# Shaping a minibinder for a Haloarculaceae winged helix-turn-helix protein

Target sequence: MDGRKSAYWMEQLDERIMEFIRSEGWASPRLLEGERGFSASERRIRERCMCLHYAGFIEPIHGDMYDLTSEGILYLKGDLDAEHYPEPTPSKVFKDRYATPSDWAHASVKPYW

Starting binder sequence: MFNVLMKKLIELMAKFMKGNEGEVEAVAEKVKGVLRQLKEVMKKEKDERVKNRSRFLLNMVIEESQQMYEKFGKQPLKEIIELAEEILEIVS

Co-folded model of the target and the binder:
């Protein structure tokens, strides 16, 4: 949007999360689930927040409440190329959630269909 | 104004988790100061979305302050709970 330089792993939901934090000062997945304009579940929003945090675009303030980092601000302005930042993968972001092999089958990063 | 007060309140609550016993009382006094300012702001607030976000945050403040009071027994922690409950009444 406005000349943002997204990475291939980024989703539209990631943009909405960061935009909300820029506008409102902070966010948490539970708060966002109830906000107008967010149709994703708390769990899905939480997963995206973990990915954005791994990439360095948001950081926790307290508990699961997040703020934008300087990098997140620059990304939204189109002044930062997200492709040069750490790529969140299931093994890197959700390591503790893959304690059994069956968990891997349902933890695909994104369905395509 | 409202966003600034909420952000400061969140940051102060985070300090509770990192502070030692001596620091907890000083942080609690700062939390009370922010809550008094928030109370005055919320008396005039008509936006239901702003009220919802304040309720979300104030419930967290009450829950965490109750946990801290169980640990440390400091009177300002009870005063935080009372102030937060007053604000919840205003925005109900």
């Amino acid at each position: 949007m406005d000349g943002r330089k997204s990475a291939y792993w980024m989703e539209q939901l990631d943009e909405r999360i960061m935009e909300f934090i820029r506008s409102e000062g902070w966010a948490s997945p539970r708060l966002l689930e109830g906000e107008r304009g967010f149709s994703a579940s708390e769990r899905r929003i939480r997963e995206r927040c973990m990915c954005l945090h791994y990439a360095g675009f948001i950081e926790p303030i307290h508990g699961d409440m997040y703020d934008l980092t300087s990098e997140g601000i620059l990304y939204l302005k189109g002044d930062l190329d997200a492709e040069h930042y750490p790529e969140p993968t299931p093994s890197k972001v959700f390591k503790d959630r893959y304690a059994t092999p069956s968990d891997w089958a349902h933890a695909s990063v994104k369905p395509y269909w | 104004m409202f966003n600034v007060l909420m952000k400061k309140l969140i940051e102060l609550m985070a300090k509770f988790m990192k502070g030692n016993e001596g620091e907890v009382e000083a942080v609690a006094e700062k939390v009370k100061g922010v809550l008094r300012q928030l109370k005055e702001v919320m008396k005039k607030e008509k936006d239901e979305r702003v009220k919802n976000r304040s309720r979300f945050l104030l419930n967290m403040v009450i829950e965490e302050s109750q946990q801290m009071y169980e640990k440390f027994g400091k009177q300002p922690l009870k005063e935080i709970i009372e102030l937060a409950e007053e604000i919840l009444e205003i925005v109900s």

The target is a winged helix-turn-helix domain-containing protein from Haloarculaceae, or possibly one domain of it. The site combines a nonpolar patch, formed by target W26, L31, I61 and M65, with polar and charged neighbours such as E24, R30, H62 and D67.

The 92-residue binder meets this surface with helices 1 and 3. Binder M6, I10, F56, L57 and M60 cover the patch, while A14 and E64 sit against target H62. Salt bridges join binder K7 to target D67 and binder R53 to target E24.

However plausible they look, the structures and binding effects here are all computed, not measured. Each step alters the parent sequence, meaning the best design so far, and every substitution is in the binder.

1. What does M13R do in helix 1, where the methionine only grazes target H62? The variant scores far below the parent sequence, and M13 stays. No reliable bound arrangement emerges, so the cause is uncertain, but a long, positively charged side chain may be hard to accommodate beside the histidine.

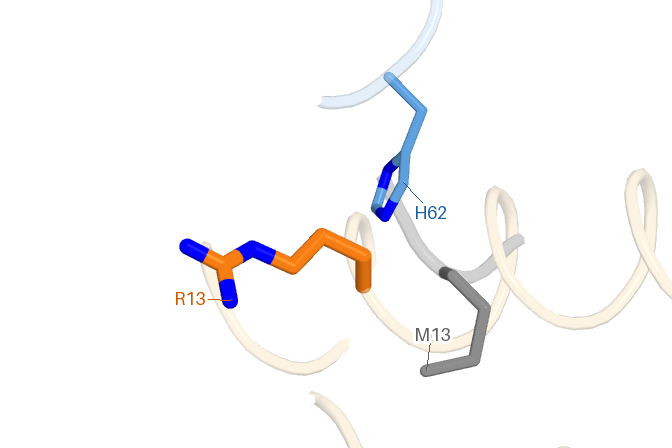
M13R is shown near target H62, with the old side chain in gray, the new one in orange and the target residue in blue. Dashes in these pictures mark polar contacts in a single prediction; the text counts only contacts that most of the models share.

2. What follows from K15A in helix 1 and K30E in helix 2, when neither lysine keeps a contact with the target? The result is a far poorer predicted binder with no dependable placement, and both lysines are retained. Interface contacts do not explain this. The pair makes the binder more negative, which might disturb its fold or its approach to the site's acidic residues.

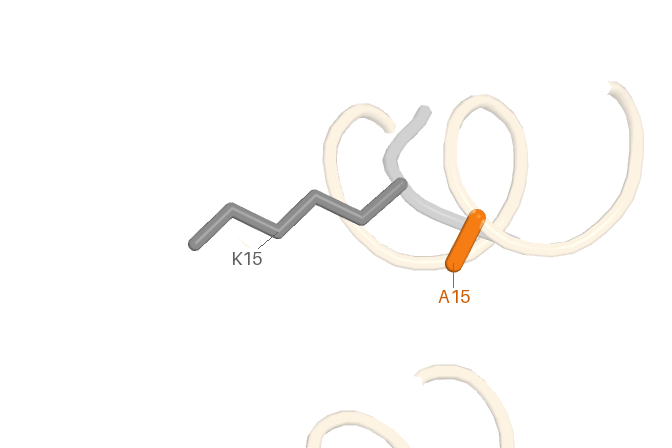
K15A is shown with the variant laid onto the parent's pose, with no target residue near enough to draw.

3. How does M17H in helix 1 fare with R53L in helix 3? Binder M17 brushes target H62, while R53 rests against target E24 and L31 and forms a salt bridge with E24. The variant scores below the parent sequence and is set aside. Its position on the target is uncertain. Leucine cannot pair with the glutamate's charge, a plausible cost, though M17H may also contribute.

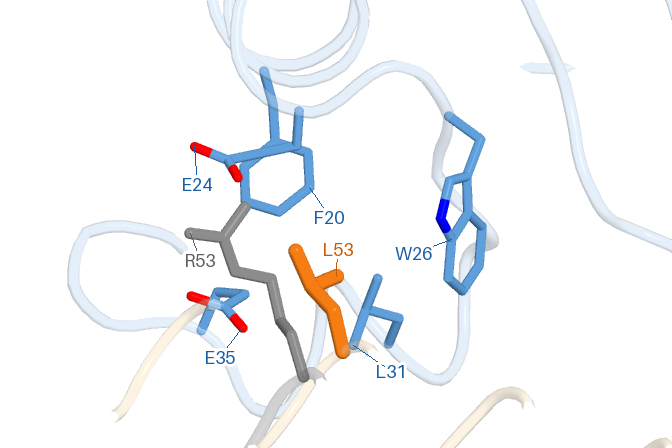
R53L is shown among target F20, E24, W26, L31 and E35.

4. What comes of F2Y, at a helix 1 phenylalanine with no lasting target contact? The modelled interface improves, and Y2 enters the parent sequence. The tyrosine forms a hydrogen bond with target E24, and elsewhere binder N3 now meets target E24 and binder R53 meets target F20. The added hydroxyl probably gives the ring a way to engage the acidic side chain and helps settle this end of the helix.

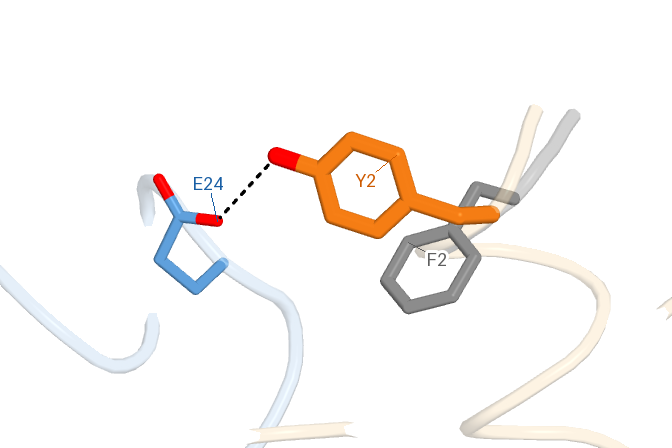
F2Y is shown beside target E24.

5. What happens with N3Y in helix 1 and E64Q in helix 3? Binder N3 lies against target E24, and binder E64 both touches and hydrogen-bonds to target H62. This is a much poorer predicted binder, so neither substitution is kept. The complex cannot be modelled with confidence. Tyrosine may crowd position 3, or a neutral amide may partner the histidine less well than a carboxylate, and the two effects cannot be separated.

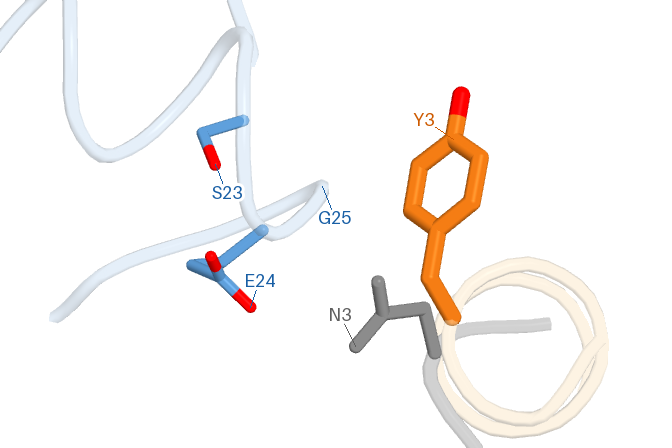
N3Y is shown with target S23, E24 and G25.

6. What is the effect of F56H in helix 3, where the phenyl ring nestles among target W26, S28, R30 and L31? The modelled interface deteriorates sharply, and F56 remains. Histidine still reaches R30 and L31 but loses W26 and S28. Its smaller, more polar ring probably covers this largely nonpolar surface poorly.

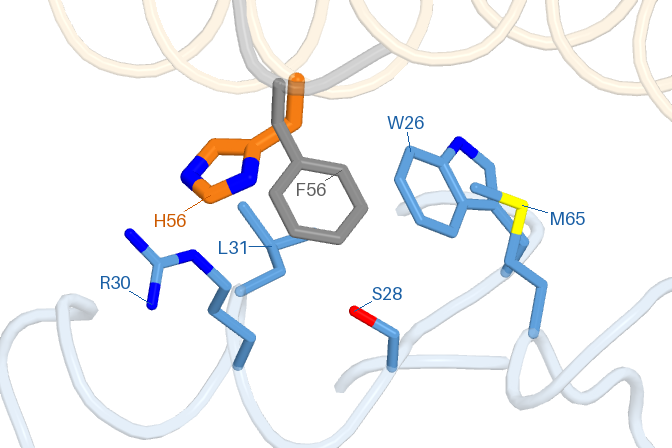
F56H is shown with target W26, S28, R30, L31 and M65.

7. How does M13Q compare, given the methionine's faint contact with target H62? It scores about level with the parent sequence and is not adopted. Glutamine skims H62 just as lightly, and binder N3 loses its contact with target E24. Set beside M13R, this suggests that position 13 tolerates polarity, and that arginine's charge or greater length is the difficulty.

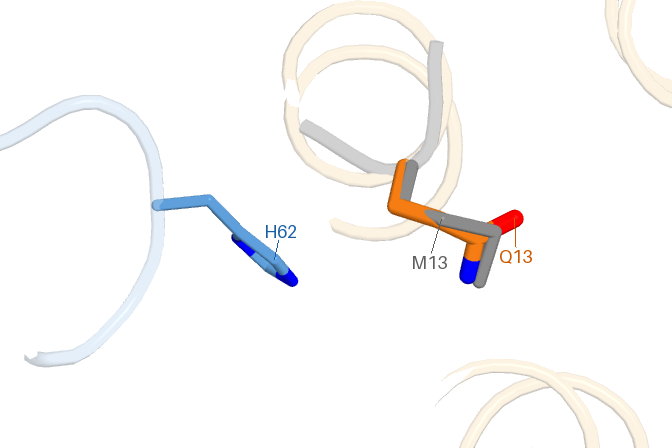
M13Q is shown next to target H62.

8. What does F56M do in place of the ring that contacts target W26, S28, R30 and L31? Predicted binding is essentially unchanged, and the parent sequence keeps F56. Methionine holds on to R30 and L31 and trades the other two for target W113, with which it also makes a backbone hydrogen bond. Binder R53 loses touch with target F20. A flexible, nonpolar side chain of similar bulk seems able to stand in for the ring, though with different contacts.

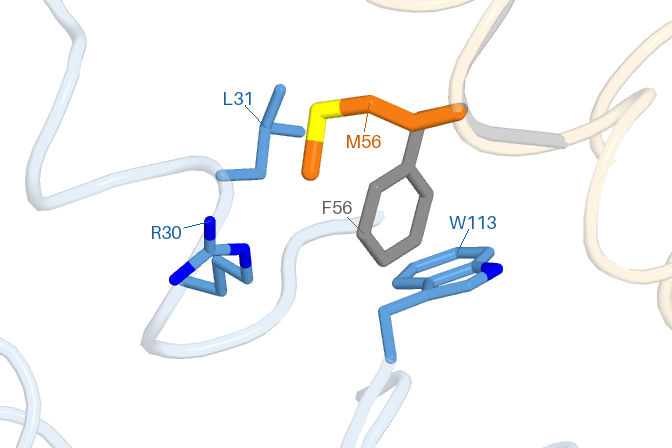
F56M is shown with target R30, L31 and W113, with the parent binder laid onto the variant's pose.

9. What about I10H in helix 1, where isoleucine sits against target W26, I61 and M65? The variant falls far below the parent sequence and is dropped. It has no trustworthy bound structure. All three partners of I10 are hydrophobic, so the likely problem is burying a polar ring where a branched hydrocarbon fits.

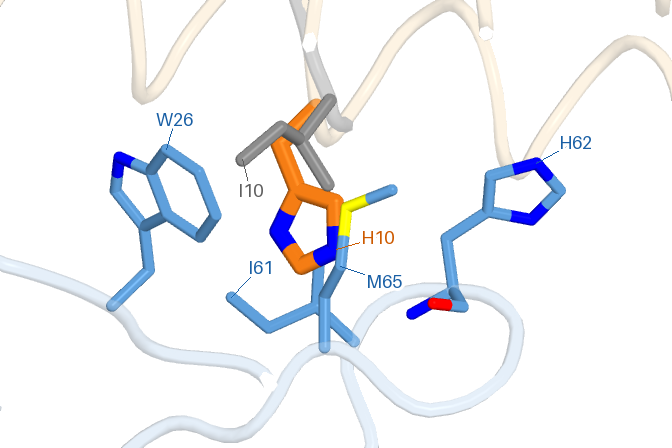
I10H is shown with target W26, I61, H62 and M65, with the variant laid onto the parent's pose.

10. How does F56D fare, putting an acid where phenylalanine meets target W26, S28, R30 and L31? It gives a far poorer predicted binder and is not carried forward. No clear binding mode is found. Although target R30 offers a positive charge nearby, aspartate is probably too short, and too costly to strip of water, to replace the ring.

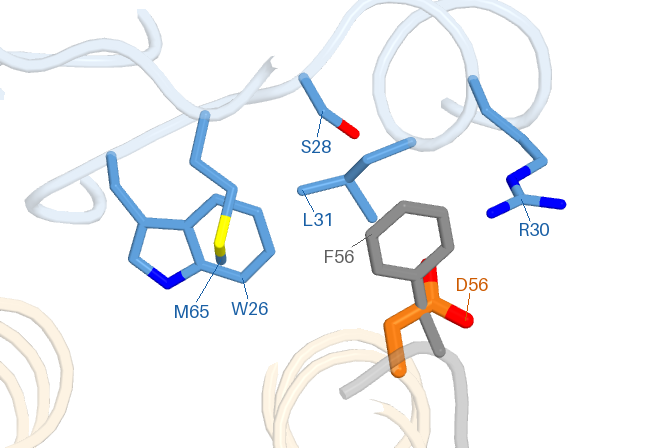
F56D is shown among target W26, S28, R30, L31 and M65.

11. What happens when F56W brings a larger aromatic ring to the same contacts with target W26, S28, R30 and L31? The modelled interface deteriorates severely, leaving the parent sequence as it is. The variant's placement is unreliable. Since methionine is tolerated, the inference is that size and shape matter along with nonpolar character, and that the indole is too bulky.

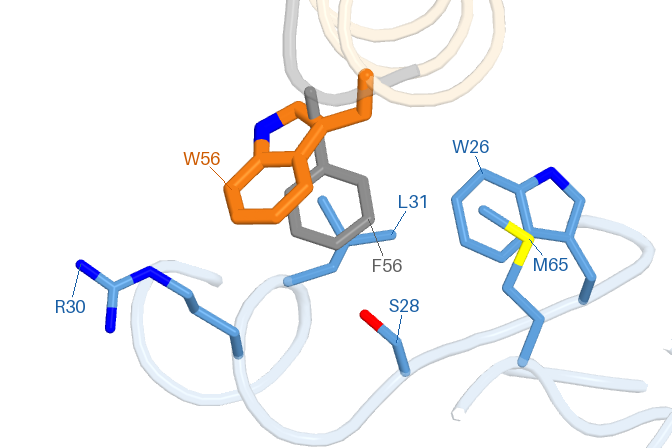
F56W is shown against target W26, S28, R30, L31 and M65.

12. What does F56N do, with a neutral amide replacing the ring that lies on target W26, S28, R30 and L31? This variant scores far below the parent sequence and is discarded. It too lacks a well-defined complex. Asparagine resembles aspartate without the charge, so being small and polar appears to be enough to cause the loss.

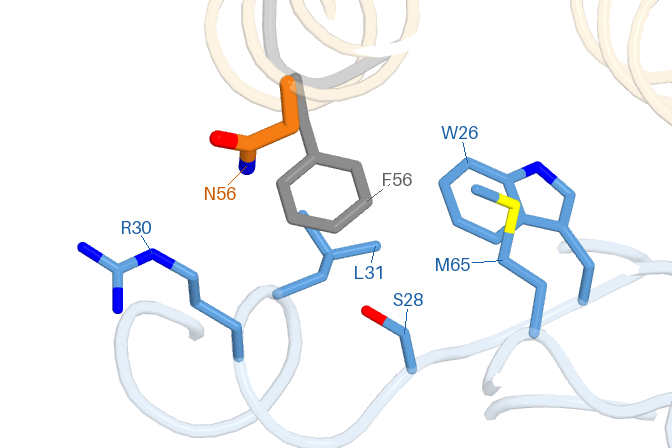
F56N is shown with target W26, S28, R30, L31 and M65, with the variant laid onto the parent's pose.

13. How do N3S and F56S behave together? Binder N3 contacts target E24, and binder F56 contacts target W26, S28, R30 and L31. The pair makes a much poorer predicted binder, and neither serine is kept. New contacts cannot be assigned with confidence. The result fits the other small, polar replacements of F56, but N3S could share the responsibility.

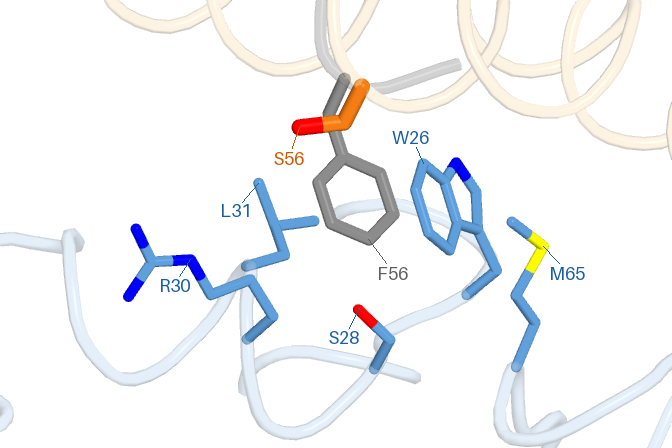
F56S is shown near target W26, S28, R30, L31 and M65.

14. What results from N3K in helix 1, where asparagine leans on target E24? The variant scores far above the parent sequence and takes its place. Lysine keeps the E24 contact and adds a hydrogen bond to the backbone of target S23. Its longer reach probably allows that bond, and its positive charge should suit the neighbouring glutamate.

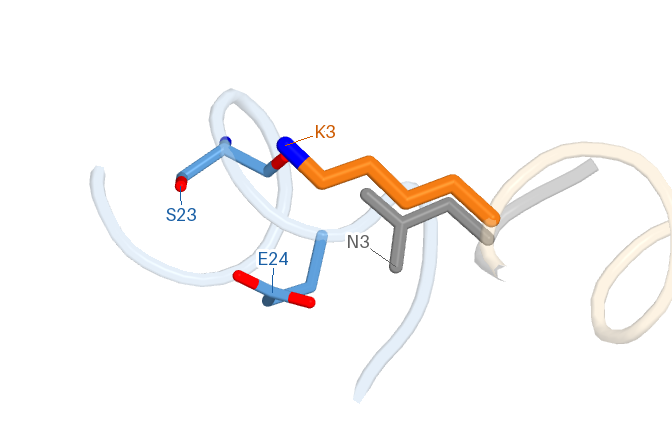
N3K is shown with target S23 and E24.

15. What do K7R and E11Q do in helix 1? Binder K7 hydrogen-bonds to the backbone of target G25, lies along G25, I61 and D67, and forms a salt bridge with D67, while binder E11 just reaches target I61. The modelled interface deteriorates, so K7 and E11 stay. Arginine preserves the hydrogen bond and salt bridge but loses the close packing, and Q11 has no persistent contact. Lysine may fit this spot better than a broad guanidinium group does, although neither substitution is tested alone.

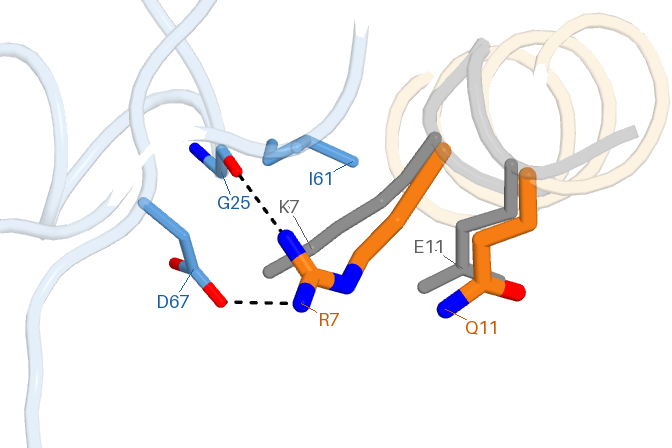
K7R and E11Q are shown with target G25, I61 and D67.

16. How do R49Q and N52Y fare in helix 3? Binder R49 sits near the like charge of target R36, and binder N52 makes only glancing contact with target L31. The variant is a better predicted binder and becomes the parent sequence. Q49 hydrogen-bonds to target E35 and rests on R36. Y52 lies against target L31, G34 and E35 and hydrogen-bonds to the backbone of R30 and L31, while binder R53 gains contact with E35. Both relief of repulsion and wider coverage probably help, in unknown proportions.

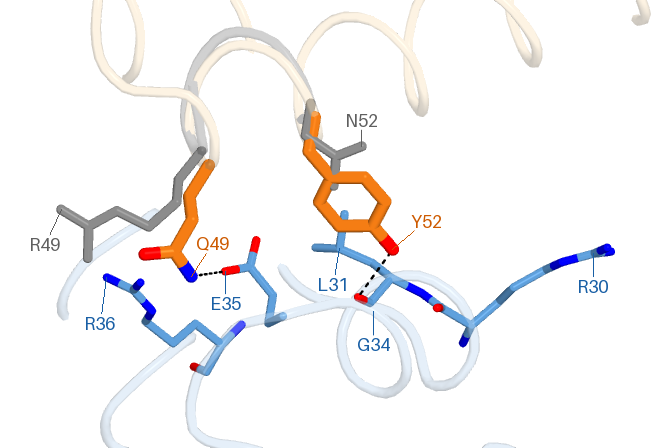
R49Q and N52Y are shown with target R30, L31, G34, E35 and R36.

17. What is the effect of M6L in helix 1 with E63N in helix 3? In this parent sequence M6 only brushes target W26, and E63 has no regular target partner. The variant scores about the same and is not taken up. L6 touches W26 just as lightly, and N63 stays clear of the target. Binder K3 loses a salt bridge that it makes with target E24 in the parent, and binder K7 loses contact with target I61, with no evident net cost.

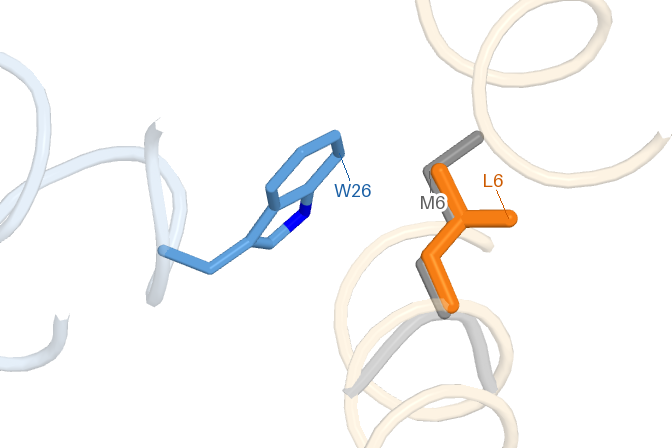
M6L is shown beside target W26.

The best design overall comes from step 16. It carries F2Y, N3K, R49Q and N52Y, scores far above the start and has a confidently modelled interface.

Final binder sequence: MYKVLMKKLIELMAKFMKGNEGEVEAVAEKVKGVLRQLKEVMKKEKDEQVKYRSRFLLNMVIEESQQMYEKFGKQPLKEIIELAEEILEIVS

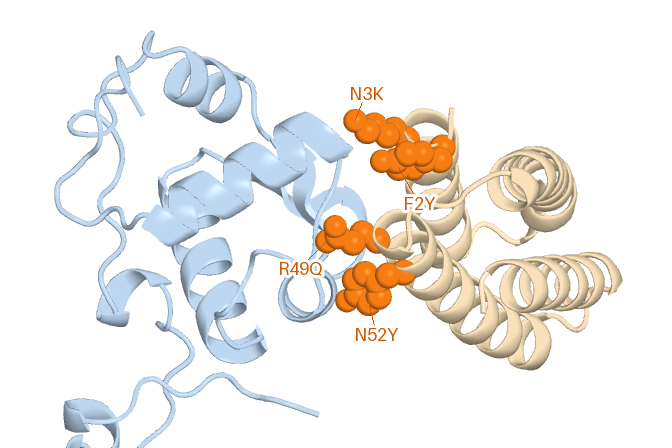
The whole final complex is shown with the target in pale blue, the binder in pale orange and the side chains that differ from the start as orange spheres.

For this target, the predictions favor a hydrophobic centre with a close fit. Binder I10 covers target W26, I61 and M65, and position 56 calls for a nonpolar side chain of about phenylalanine's size, with methionine a comparable choice. Binder L57 and M60 extend this surface, and A14, M17 and E64 meet target H62, though none of these is varied alone.

Around that centre, the predictions favor side chains that complement the target's acids and exposed backbone. Tyrosine at binder position 2 and lysine at 3 engage target E24 and S23, and each helps as a single substitution. With support only from paired changes, they also favor lysine at 7 for target G25 and D67, arginine at 53 for target E24 and E35, and neutral glutamine at 49 with tyrosine at 52 for the target stretch from R30 to R36.

The predictions argue against histidine at binder position 10, arginine at 13, and small, polar or oversized residues at 56. They also suggest caution about placing a positive charge beside target R36, and about replacing binder K15 and K30 together, even though both lie outside the interface.